The nanobody covered a surface where the first few residues of its target, a nucleotidyltransferase family protein from Chlorobaculum, met the strand at the other end of the chain. Hydrophobic side chains and exposed backbone lay there, bordered by charged residues and a short loop.

Target sequence: MEIPLDMLRTICKECSVRKLSIVGSIARGDEGPESDVDLLVEFKRQGSPLRQYMETKKRFEKLFHRKVDLIERSAMRNKRFEASVLQDEKVIYEA

Starting nanobody: QVQLVESGGGLVQAGGSLRLSCAASGSISSFGAMGWYRQAPGKQRELVAVILNSRLRLYADSVEGRSTISSDNAKNTVYLQLSSLKPEDTAVYYCNAAPSTSSFPSEDGGYWGQGTQVTVSS

In silico complex, binder last:
């Protein structure tokens, strides 16, 4: 997977993203050609309005040309799931 | 302490190619992703490419389709292959490693090499 750095930065700035990571199968390098893109996001603001979340997801789906599963870092509640996600995390943007 | 040493720069004609190398040594188990910045005279440093693993790479638009970042983990070395070089690619190229596996290369942090000059003549 090759990611266009300048567009990624533009989306993140416009959507008030502080930190963005790829997680899941793409981060581990065991993805299939049609794998969803799992993203872990942290926004600059406390909480995220539903509109910001949906717009951010939509813009990343256009960028990656694939379905995106957007996980907000502050919304993870299961400690085993959180540990698994963070173990494989590959940071791709930090404000 | 981590040391990064760049090599492979030089003088090349427009349309030519170069491969830059960045060899890492020292306490390398704790740093994160590696990438390349460049700084042309009178300009700010710009991020050119980042490698996260063999399948996950980021490129700036300015080098899109004309560069390939790769790694040889056995040698702790990252490469930047530049092709179809233009005079605008003239810059000092710097290797950078993020300070931890939970961070991304940045202008203000991490580990830096001394740089290698690339000069593209018309």
């Amino acid at each position: 997977m090759e990611i266009p750095l300048d567009m990624l930065r533009t989306i993140c700035k416009e959507c008030s993203v502080r930190k963005l990571s790829i997680v899941g199968s793409i981060a581990r390098g065991d993805e299939g050609p049609e794998s969803d893109v799992d993203l872990l996001v942290e926004f600059k603001r406390q909480g995220s309005p539903l509109r910001q979340y949906m717009e951010t997801k939509k813009r990343f789906e256009k960028l990656f040309h694939r379905k995106v599963d957007l996980i907000e870092r502050s919304a993870m509640r299961n400690k085993r799931f959180e540990a698994s996600v963070l173990q494989d995390e590959k940071v791709i943007y930090e404000a | 302490q981590v040391q990064l040493v760049e090599s492979g720069g030089g003088l090349v004609q427009a349309g030519g190619s170069l491969r830059l190398s960045c060899a890492a040594s020292g306490s390398i188990s704790s740093f994160g992703a590696m990438g390349w910045y460049r700084q042309a005279p009178g300009k700010q440093r710009e991020l050119v490419a980042v490698i996260l693993n063999s399948r996950l790479r980021l490129y700036a638009d300015s080098v899109e389709g004309r560069s390939t970042i790769s790694s040889d983990n056995a040698k702790n070395t990252v490469y930047l292959q530049l092709s179809s070089l233009k005079p605008e690619d003239t810059a000092v190229y710097y290797c950078n490693a993020a300070p931890s596996t939970s961070s991304f290369p940045s202008e203000d942090g991490g580990y830096w090499g001394q740089g290698t000059q690339v000069t593209v003549s018309s």

None of these binders was made or assayed, and all structures and outcomes were computed. Numbering is sequential along each chain and follows no antibody scheme.

In the starting model, the binder's CDR2 ran alongside the target's N-terminal strand, with Arg55, Arg57 and Tyr59 hydrogen-bonding backbone to backbone with Met1, Ile3 and Leu5. Between them, binder Leu56 and Leu58 rested on hydrophobic side chains. CDR3 reached target Lys19 and the C-terminal strand, while framework Leu47 lay against target Leu5 and Arg9. This nanobody was the first baseline, and each design was built on, and compared with, the baseline of the moment.

## Design 1: Positions 55 and 59

The binder carrying Arg55Lys/Tyr59Lys was predicted to underperform the baseline. Both CDR2 lysines preserved the backbone pairing, and Lys59 added a salt bridge to target Glu2. Lys55, however, lacked arginine's salt bridge to target Glu31, and CDR3 lost its hydrogen bonds to Lys19 and Glu94. The new ion pair apparently did not repay these losses.

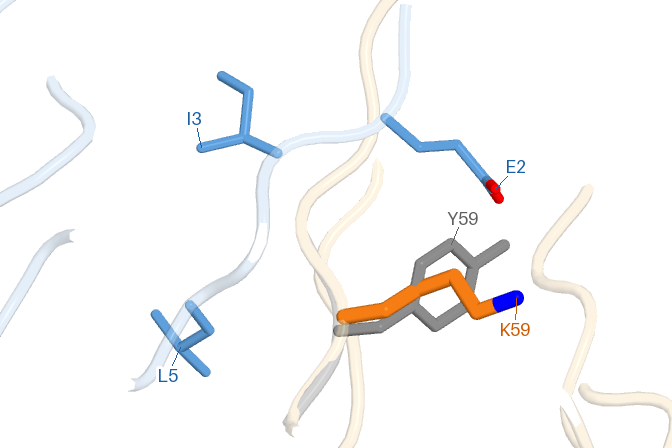
Tyr59Lys beside target Glu2, Ile3 and Leu5, with the old side chain gray, the new one orange and the target's residues blue. In every panel, a dashed line is a polar contact in that particular model; the text follows the consensus of the predictions, so the two can differ.

## Design 2: Positions 52 and 59

With Leu52Asp/Tyr59Arg, binding was predicted to be much poorer. In CDR2, Asp52 replaced a marginal contact with a salt bridge to target Lys90, and Arg59 formed another with Glu2. Meanwhile, binder Leu56 came away from Lys90, and Arg55 from Gly29. Exposed salt bridges often yield little because water already solvates both partners, and here they may have come at the expense of packing.

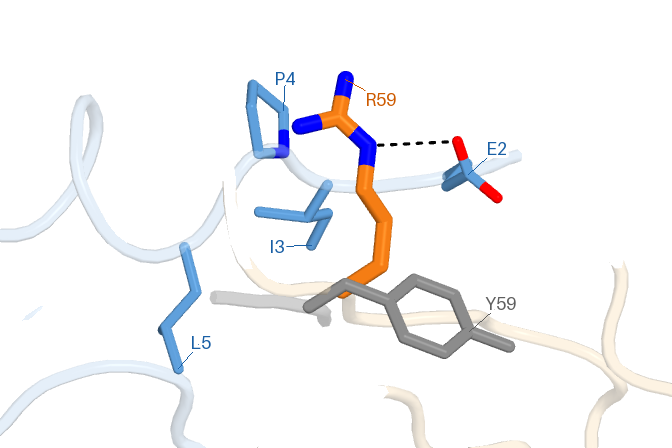
Tyr59Arg with target Glu2, Ile3, Pro4 and Leu5.

## Design 3: Positions 102 and 104

The Ser102Tyr/Phe104Leu variant was expected to bind far less avidly than the baseline. In CDR3, the backbone of Ser102 had hydrogen-bonded to target Lys19, while Phe104 covered Val91 and Ile92. The variant could not be placed reliably on the target, so crowding by tyrosine and loss of the phenyl ring were only possible explanations.

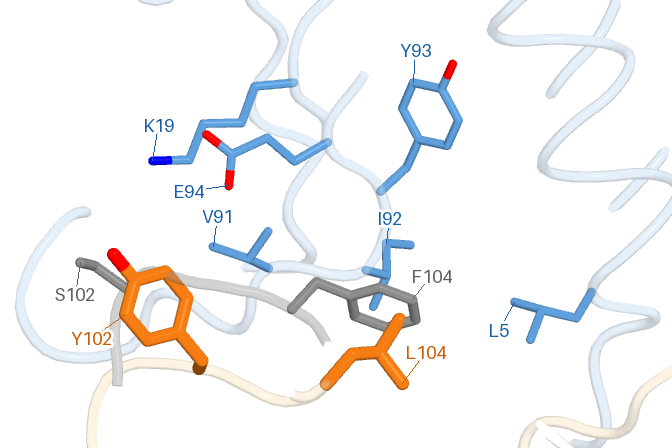
Ser102Tyr/Phe104Leu near target Lys19, Val91, Ile92 and Glu94.

## Design 4: Positions 102 and 103

Carrying Ser102Asn/Ser103Arg, the binder was predicted to bind better than the baseline. Asn102 retained the backbone hydrogen bond to target Lys19. Where Ser103 had only grazed Val91 and Glu94, the long, cationic Arg103 lay against Glu94 and formed a salt bridge, and binder Phe104 also settled against that glutamate. Adding an ion pair while preserving neighboring contacts plausibly explained the gain, although neither mutation was tried alone. Both were carried forward into the new baseline.

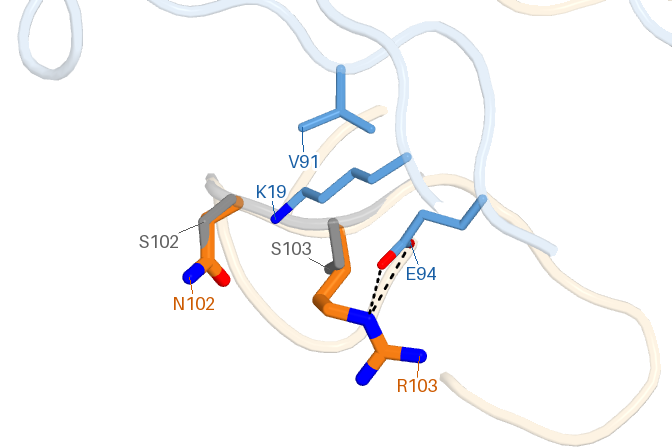
Ser102Asn/Ser103Arg with target Lys19, Val91 and Glu94.

## Design 5: Positions 55 and 104

The binder bearing Arg55Leu/Phe104Tyr was predicted to fall far short of the baseline. No trustworthy complex emerged. Leucine could not reproduce the salt bridge from Arg55 to target Glu31, and tyrosine added a polar hydroxyl to a ring that had rested on Val91 and Ile92. Either change could have been responsible.

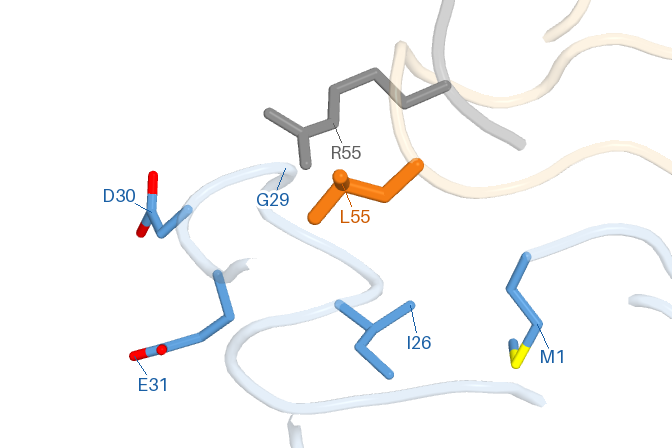
Arg55Leu near target Met1, Gly29 and Glu31.

## Design 6: Positions 56 and 59

When Leu56Arg/Tyr59His was introduced, binding was computed to be far weaker. Leu56 had nestled among target Met1, Ile3, Ile22 and Lys90, a mostly hydrophobic setting ill suited to a charge. The modelled binder adopted a different pose, with Arg56 pairing with target Glu72. His59 merely brushed target Leu50, without tyrosine's backbone bonds to Ile3 and Leu5.

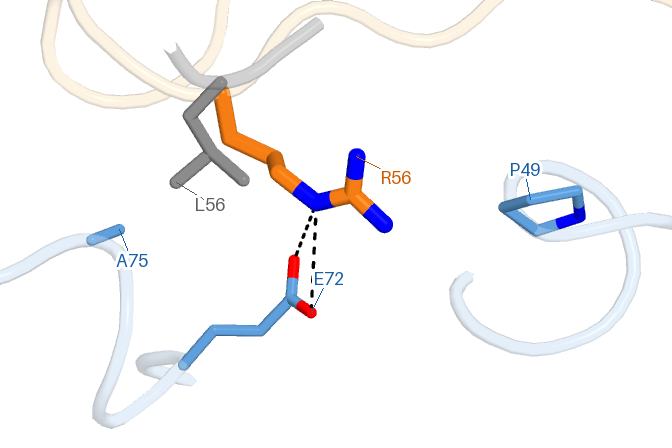
Leu56Arg with target Pro49, Glu72 and Ala75, with the two binders superimposed.

## Design 7: Positions 103 and 104

The Arg103Tyr/Phe104Leu variant was expected to bind much less tightly than the baseline. It removed both the charge that paired with target Glu94 and the ring that spread across Val91, Ile92 and Glu94. CDR3 may thus have lost its hold on the C-terminal strand, though the binder's placement was too uncertain to show this.

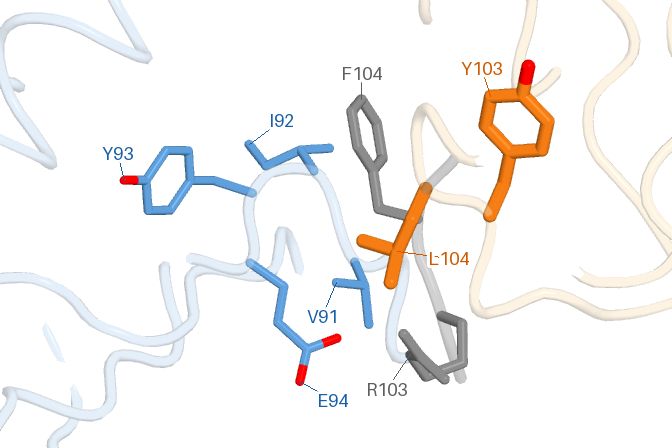
Arg103Tyr/Phe104Leu beside target Val91, Ile92, Tyr93 and Glu94.

## Design 8: Positions 58 and 103

Carrying Leu58Lys/Arg103Tyr, the binder was severely impaired in predicted binding, and no dependable arrangement was found. CDR2 Leu58 had bridged the target's two ends by contacting Ile3, Leu5 and Ile92. Burying a lysine among these nonpolar residues would probably be costly, and Tyr103 again gave up the charge complementary to Glu94.

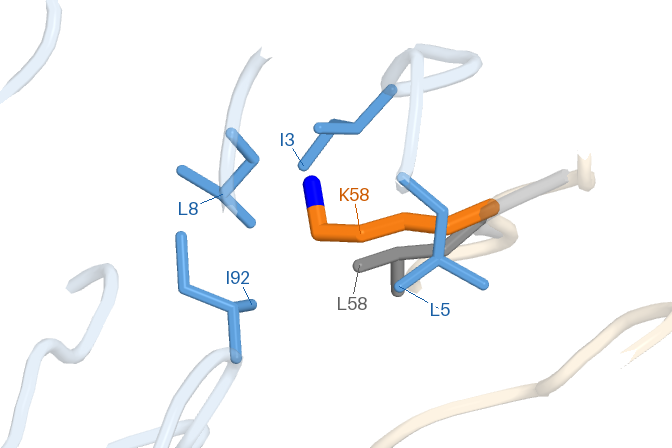
Leu58Lys superimposed near target Ile3, Leu5, Leu8 and Ile92.

## Design 9: Positions 59 and 104

The binder with Tyr59His/Phe104Leu was predicted to underperform the baseline by a wide margin. His59 maintained the strand pairing and touched target Pro4 as well as Glu2. Leu104 reached only Ile92, losing phenylalanine's contacts with Val91 and Glu94, and the hydrogen bonds from binder Asn102 to Lys19 and Arg55 to Gly29 also disappeared. This suggested that leucine covered the C-terminal strand inadequately, although histidine may have shared the cost.

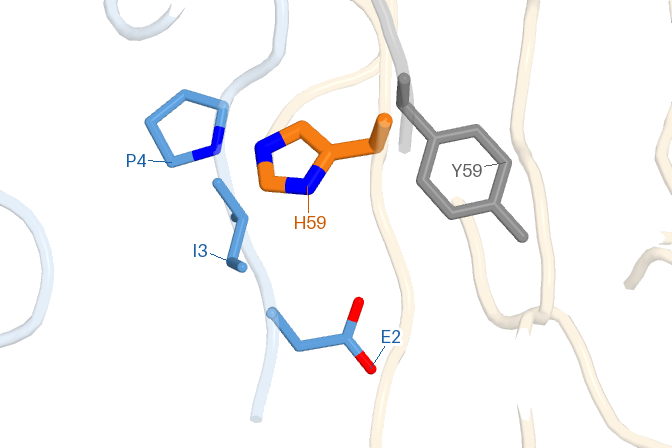
Tyr59His with target Glu2, Ile3 and Pro4.

## Design 10: Positions 55 and 59

Once Arg55Gly/Tyr59Arg was made, much poorer binding was expected. Arg55 had linked target Met1, Gly29 and Glu31, whereas glycine held no lasting contact, perhaps because it both removed the side chain and loosened the backbone. Arg59 again formed a salt bridge with target Glu2, but CDR3 lost its hydrogen bonds to Lys19 and Glu94, as in design 1.

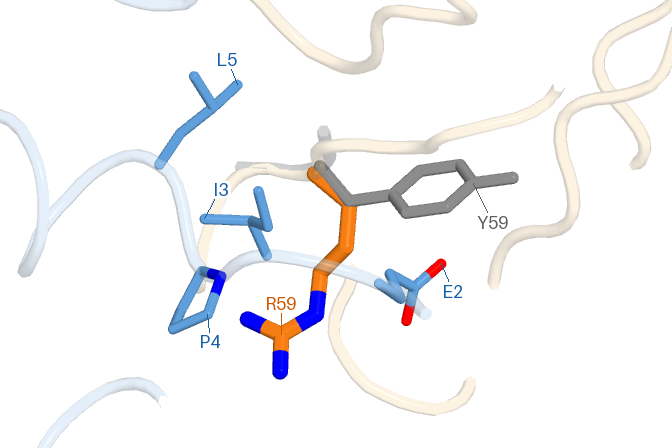
Tyr59Arg alongside target Glu2, Ile3, Pro4 and Leu5.

## Design 11: Positions 52 and 56

The Leu52Ala/Leu56Asp variant was predicted to bind far less avidly than the baseline. Its position on the target remained unresolved. Leu52 had only skimmed target Lys90, Val91 and Ile92, so suspicion fell more on Asp56, which would bring a short, strongly hydrated carboxylate toward Met1, Ile3 and Ile22.

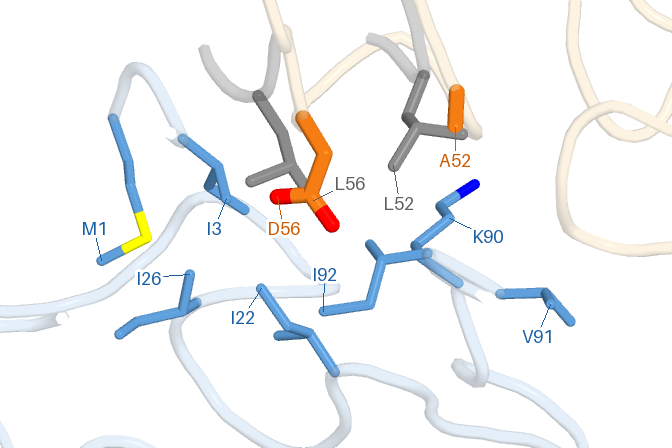
Leu52Ala/Leu56Asp superimposed near target Ile3, Ile22, Lys90 and Ile92.

## Design 12: Positions 102 and 104

Carrying Asn102Tyr/Phe104Met, the binder was expected to be greatly weakened. Methionine is hydrophobic but flexible, and may have been a poor substitute for a flat ring on target Val91 and Ile92. Tyrosine added bulk where Asn102 had bonded to Lys19 through its backbone. Without a credible model of the complex, neither explanation could be checked.

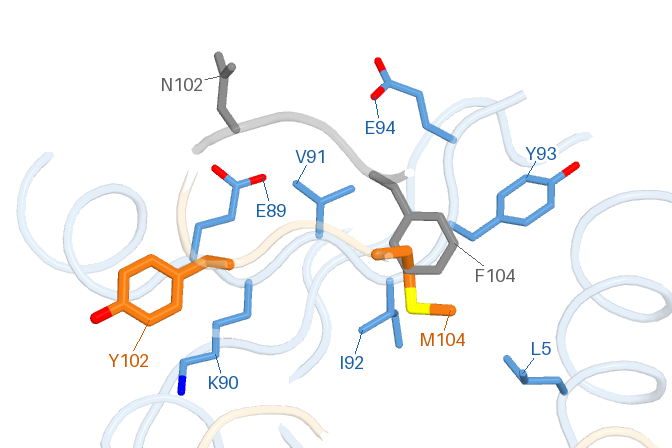
Asn102Tyr/Phe104Met near target Lys90, Val91, Ile92 and Glu94.

## Design 13: Positions 56 and 102

The binder bearing Leu56Tyr/Asn102Trp was predicted to lag far behind the baseline, and its docking was uncertain. Tyrosine may have been too large for the space Leu56 occupied between target Ile3 and Ile22. Tryptophan, like the tyrosines tried at position 102, may have disturbed the CDR3 backbone near Lys19.

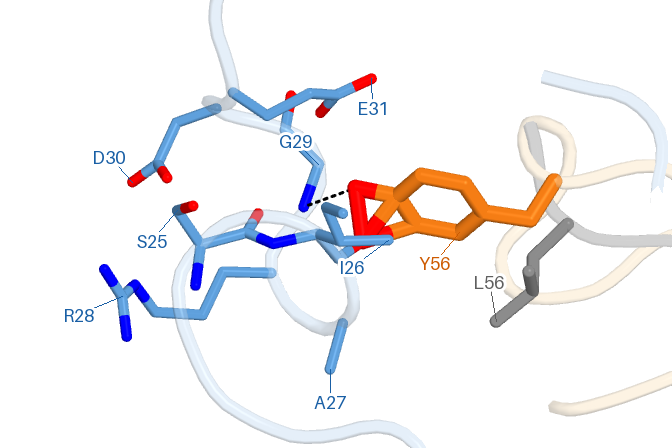
Leu56Tyr near target Ile26, Ala27, Gly29 and Glu31.

## Design 14: Positions 56 and 58

With Leu56Val/Leu58Tyr, binding was expected to be much worse. Both leucines had sat on the hydrophobic surface around target Ile3. Valine preserved the aliphatic character but shortened the reach, while tyrosine brought a larger, partly polar group toward Leu5 and Ile92. No convincing complex was obtained, leaving open whether a gap, a clash or both were involved.

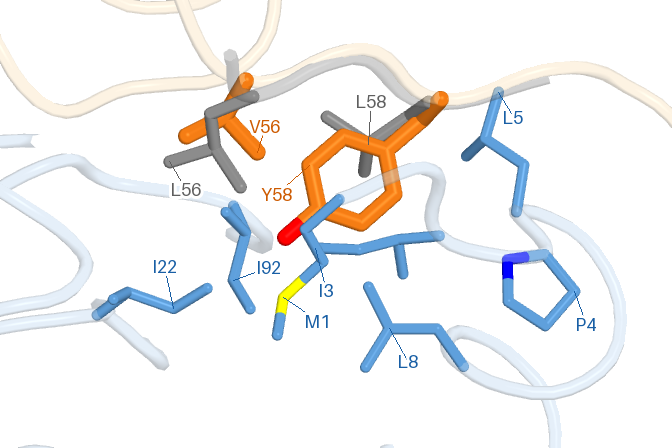
Leu56Val/Leu58Tyr superimposed near target Ile3, Leu5, Ile22 and Ile92.

## Design 15: Positions 103 and 104

The Arg103Leu/Phe104Ile variant was predicted to bind less avidly than the baseline. CDR3 rearranged: Leu103 gave up the Glu94 salt bridge, lay against target Lys90 and Ile92, and paired its backbone with Val91, while Ile104 moved to Leu5. Binder Leu56 lost Ile3 and Ile22. Leu103 seemed to take over part of phenylalanine's role, perhaps explaining why the predicted loss was smaller than in other designs lacking Phe104.

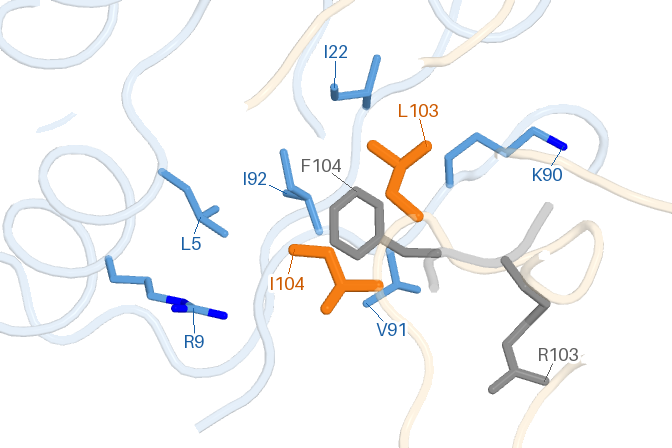
Arg103Leu/Phe104Ile with target Leu5, Lys90, Val91 and Ile92, with the two binders superimposed.

## Design 16: Positions 55 and 56

Carrying Arg55Val/Leu56Glu, the binder was heavily impaired in predicted binding and had no well-defined placement. Valine removed the positive charge facing target Glu31, while glutamate put a negative one where leucine had met Met1, Ile3 and Ile22. Both substitutions appeared to oppose the local chemistry, even with target Lys90 nearby.

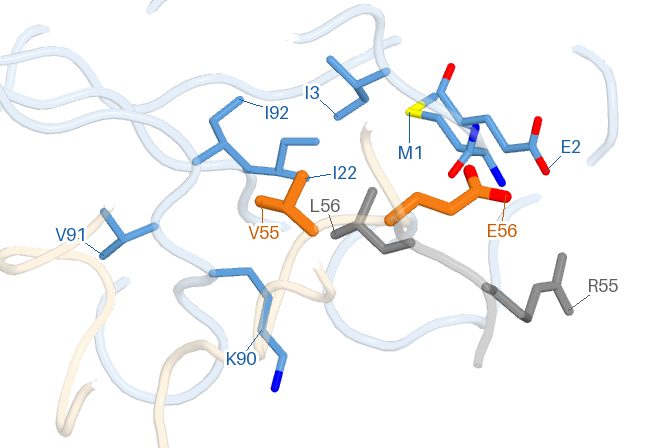
Arg55Val/Leu56Glu superimposed near target Met1, Ile3, Ile22 and Lys90.

## Design 17: Positions 53 and 56

The binder carrying Asn53Ser/Leu56Ile was predicted to outperform the baseline. In CDR2, Asn53 had only lightly touched target Ala27 and Lys90, and Ser53 made no persistent contact. Ile56 kept Ile22 and Lys90 but exchanged Met1 and Ile3 for Ile26, while binder Leu52 drew closer to Lys90. Isoleucine retains leucine's size and hydrophobicity with different branching, which may have fitted this site better, although a contribution from serine could not be excluded. Both mutations were kept.

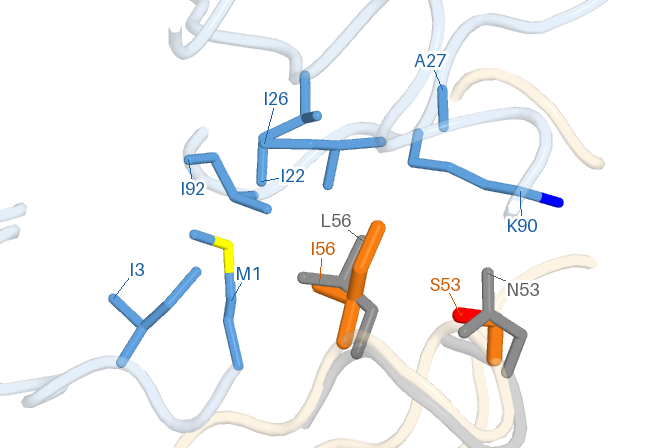
Asn53Ser/Leu56Ile with target Ile22, Ile26, Ala27 and Lys90.

## The resulting nanobody

Design 17 was the best overall, combining Asn53Ser/Leu56Ile with Ser102Asn/Ser103Arg. It was predicted to bind far better than the starting nanobody, and its interface was modelled with confidence.

Final sequence: QVQLVESGGGLVQAGGSLRLSCAASGSISSFGAMGWYRQAPGKQRELVAVILSSRIRLYADSVEGRSTISSDNAKNTVYLQLSSLKPEDTAVYYCNAAPSTNRFPSEDGGYWGQGTQVTVSS

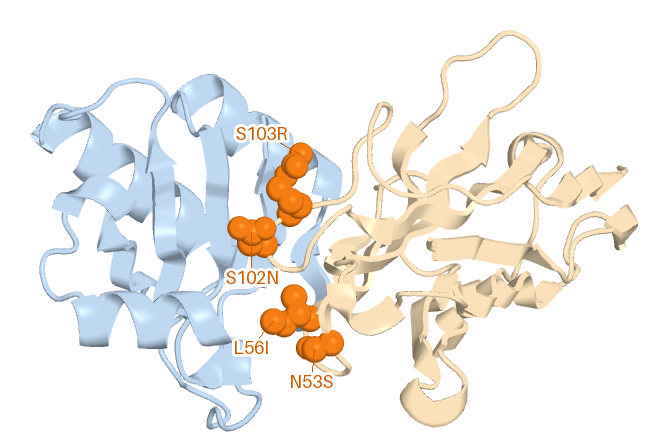
The whole final complex, with the target pale blue, the binder pale orange and the side chains that differ from the start as orange spheres.

## What the target asked of a binder

Because mutations always came in pairs, preferences at single positions remained inferences. The predictions favored a CDR2 whose backbone paired with the target's N-terminal strand through binder positions 55, 57 and 59, supported by medium-sized aliphatic side chains: Ile56 against target Ile22, Ile26 and Lys90, and Leu58 against Ile3, Leu5 and Ile92. In CDR3, they favored Phe104 over Val91 and Ile92, and a compact polar residue at 102 whose backbone could meet Lys19. At the margins, they favored binder Arg55 opposite Glu31, Arg103 opposite Glu94, and Tyr59 against Glu2.

The predictions argued against charged or aromatic residues at binder positions 56 and 58, bulky rings at 102, and replacing Arg55 or Phe104, even conservatively. New salt bridges to target Glu2 or Lys90 did not rescue designs that lost other contacts. Added charge was favored only where the existing packing and backbone hydrogen bonds survived.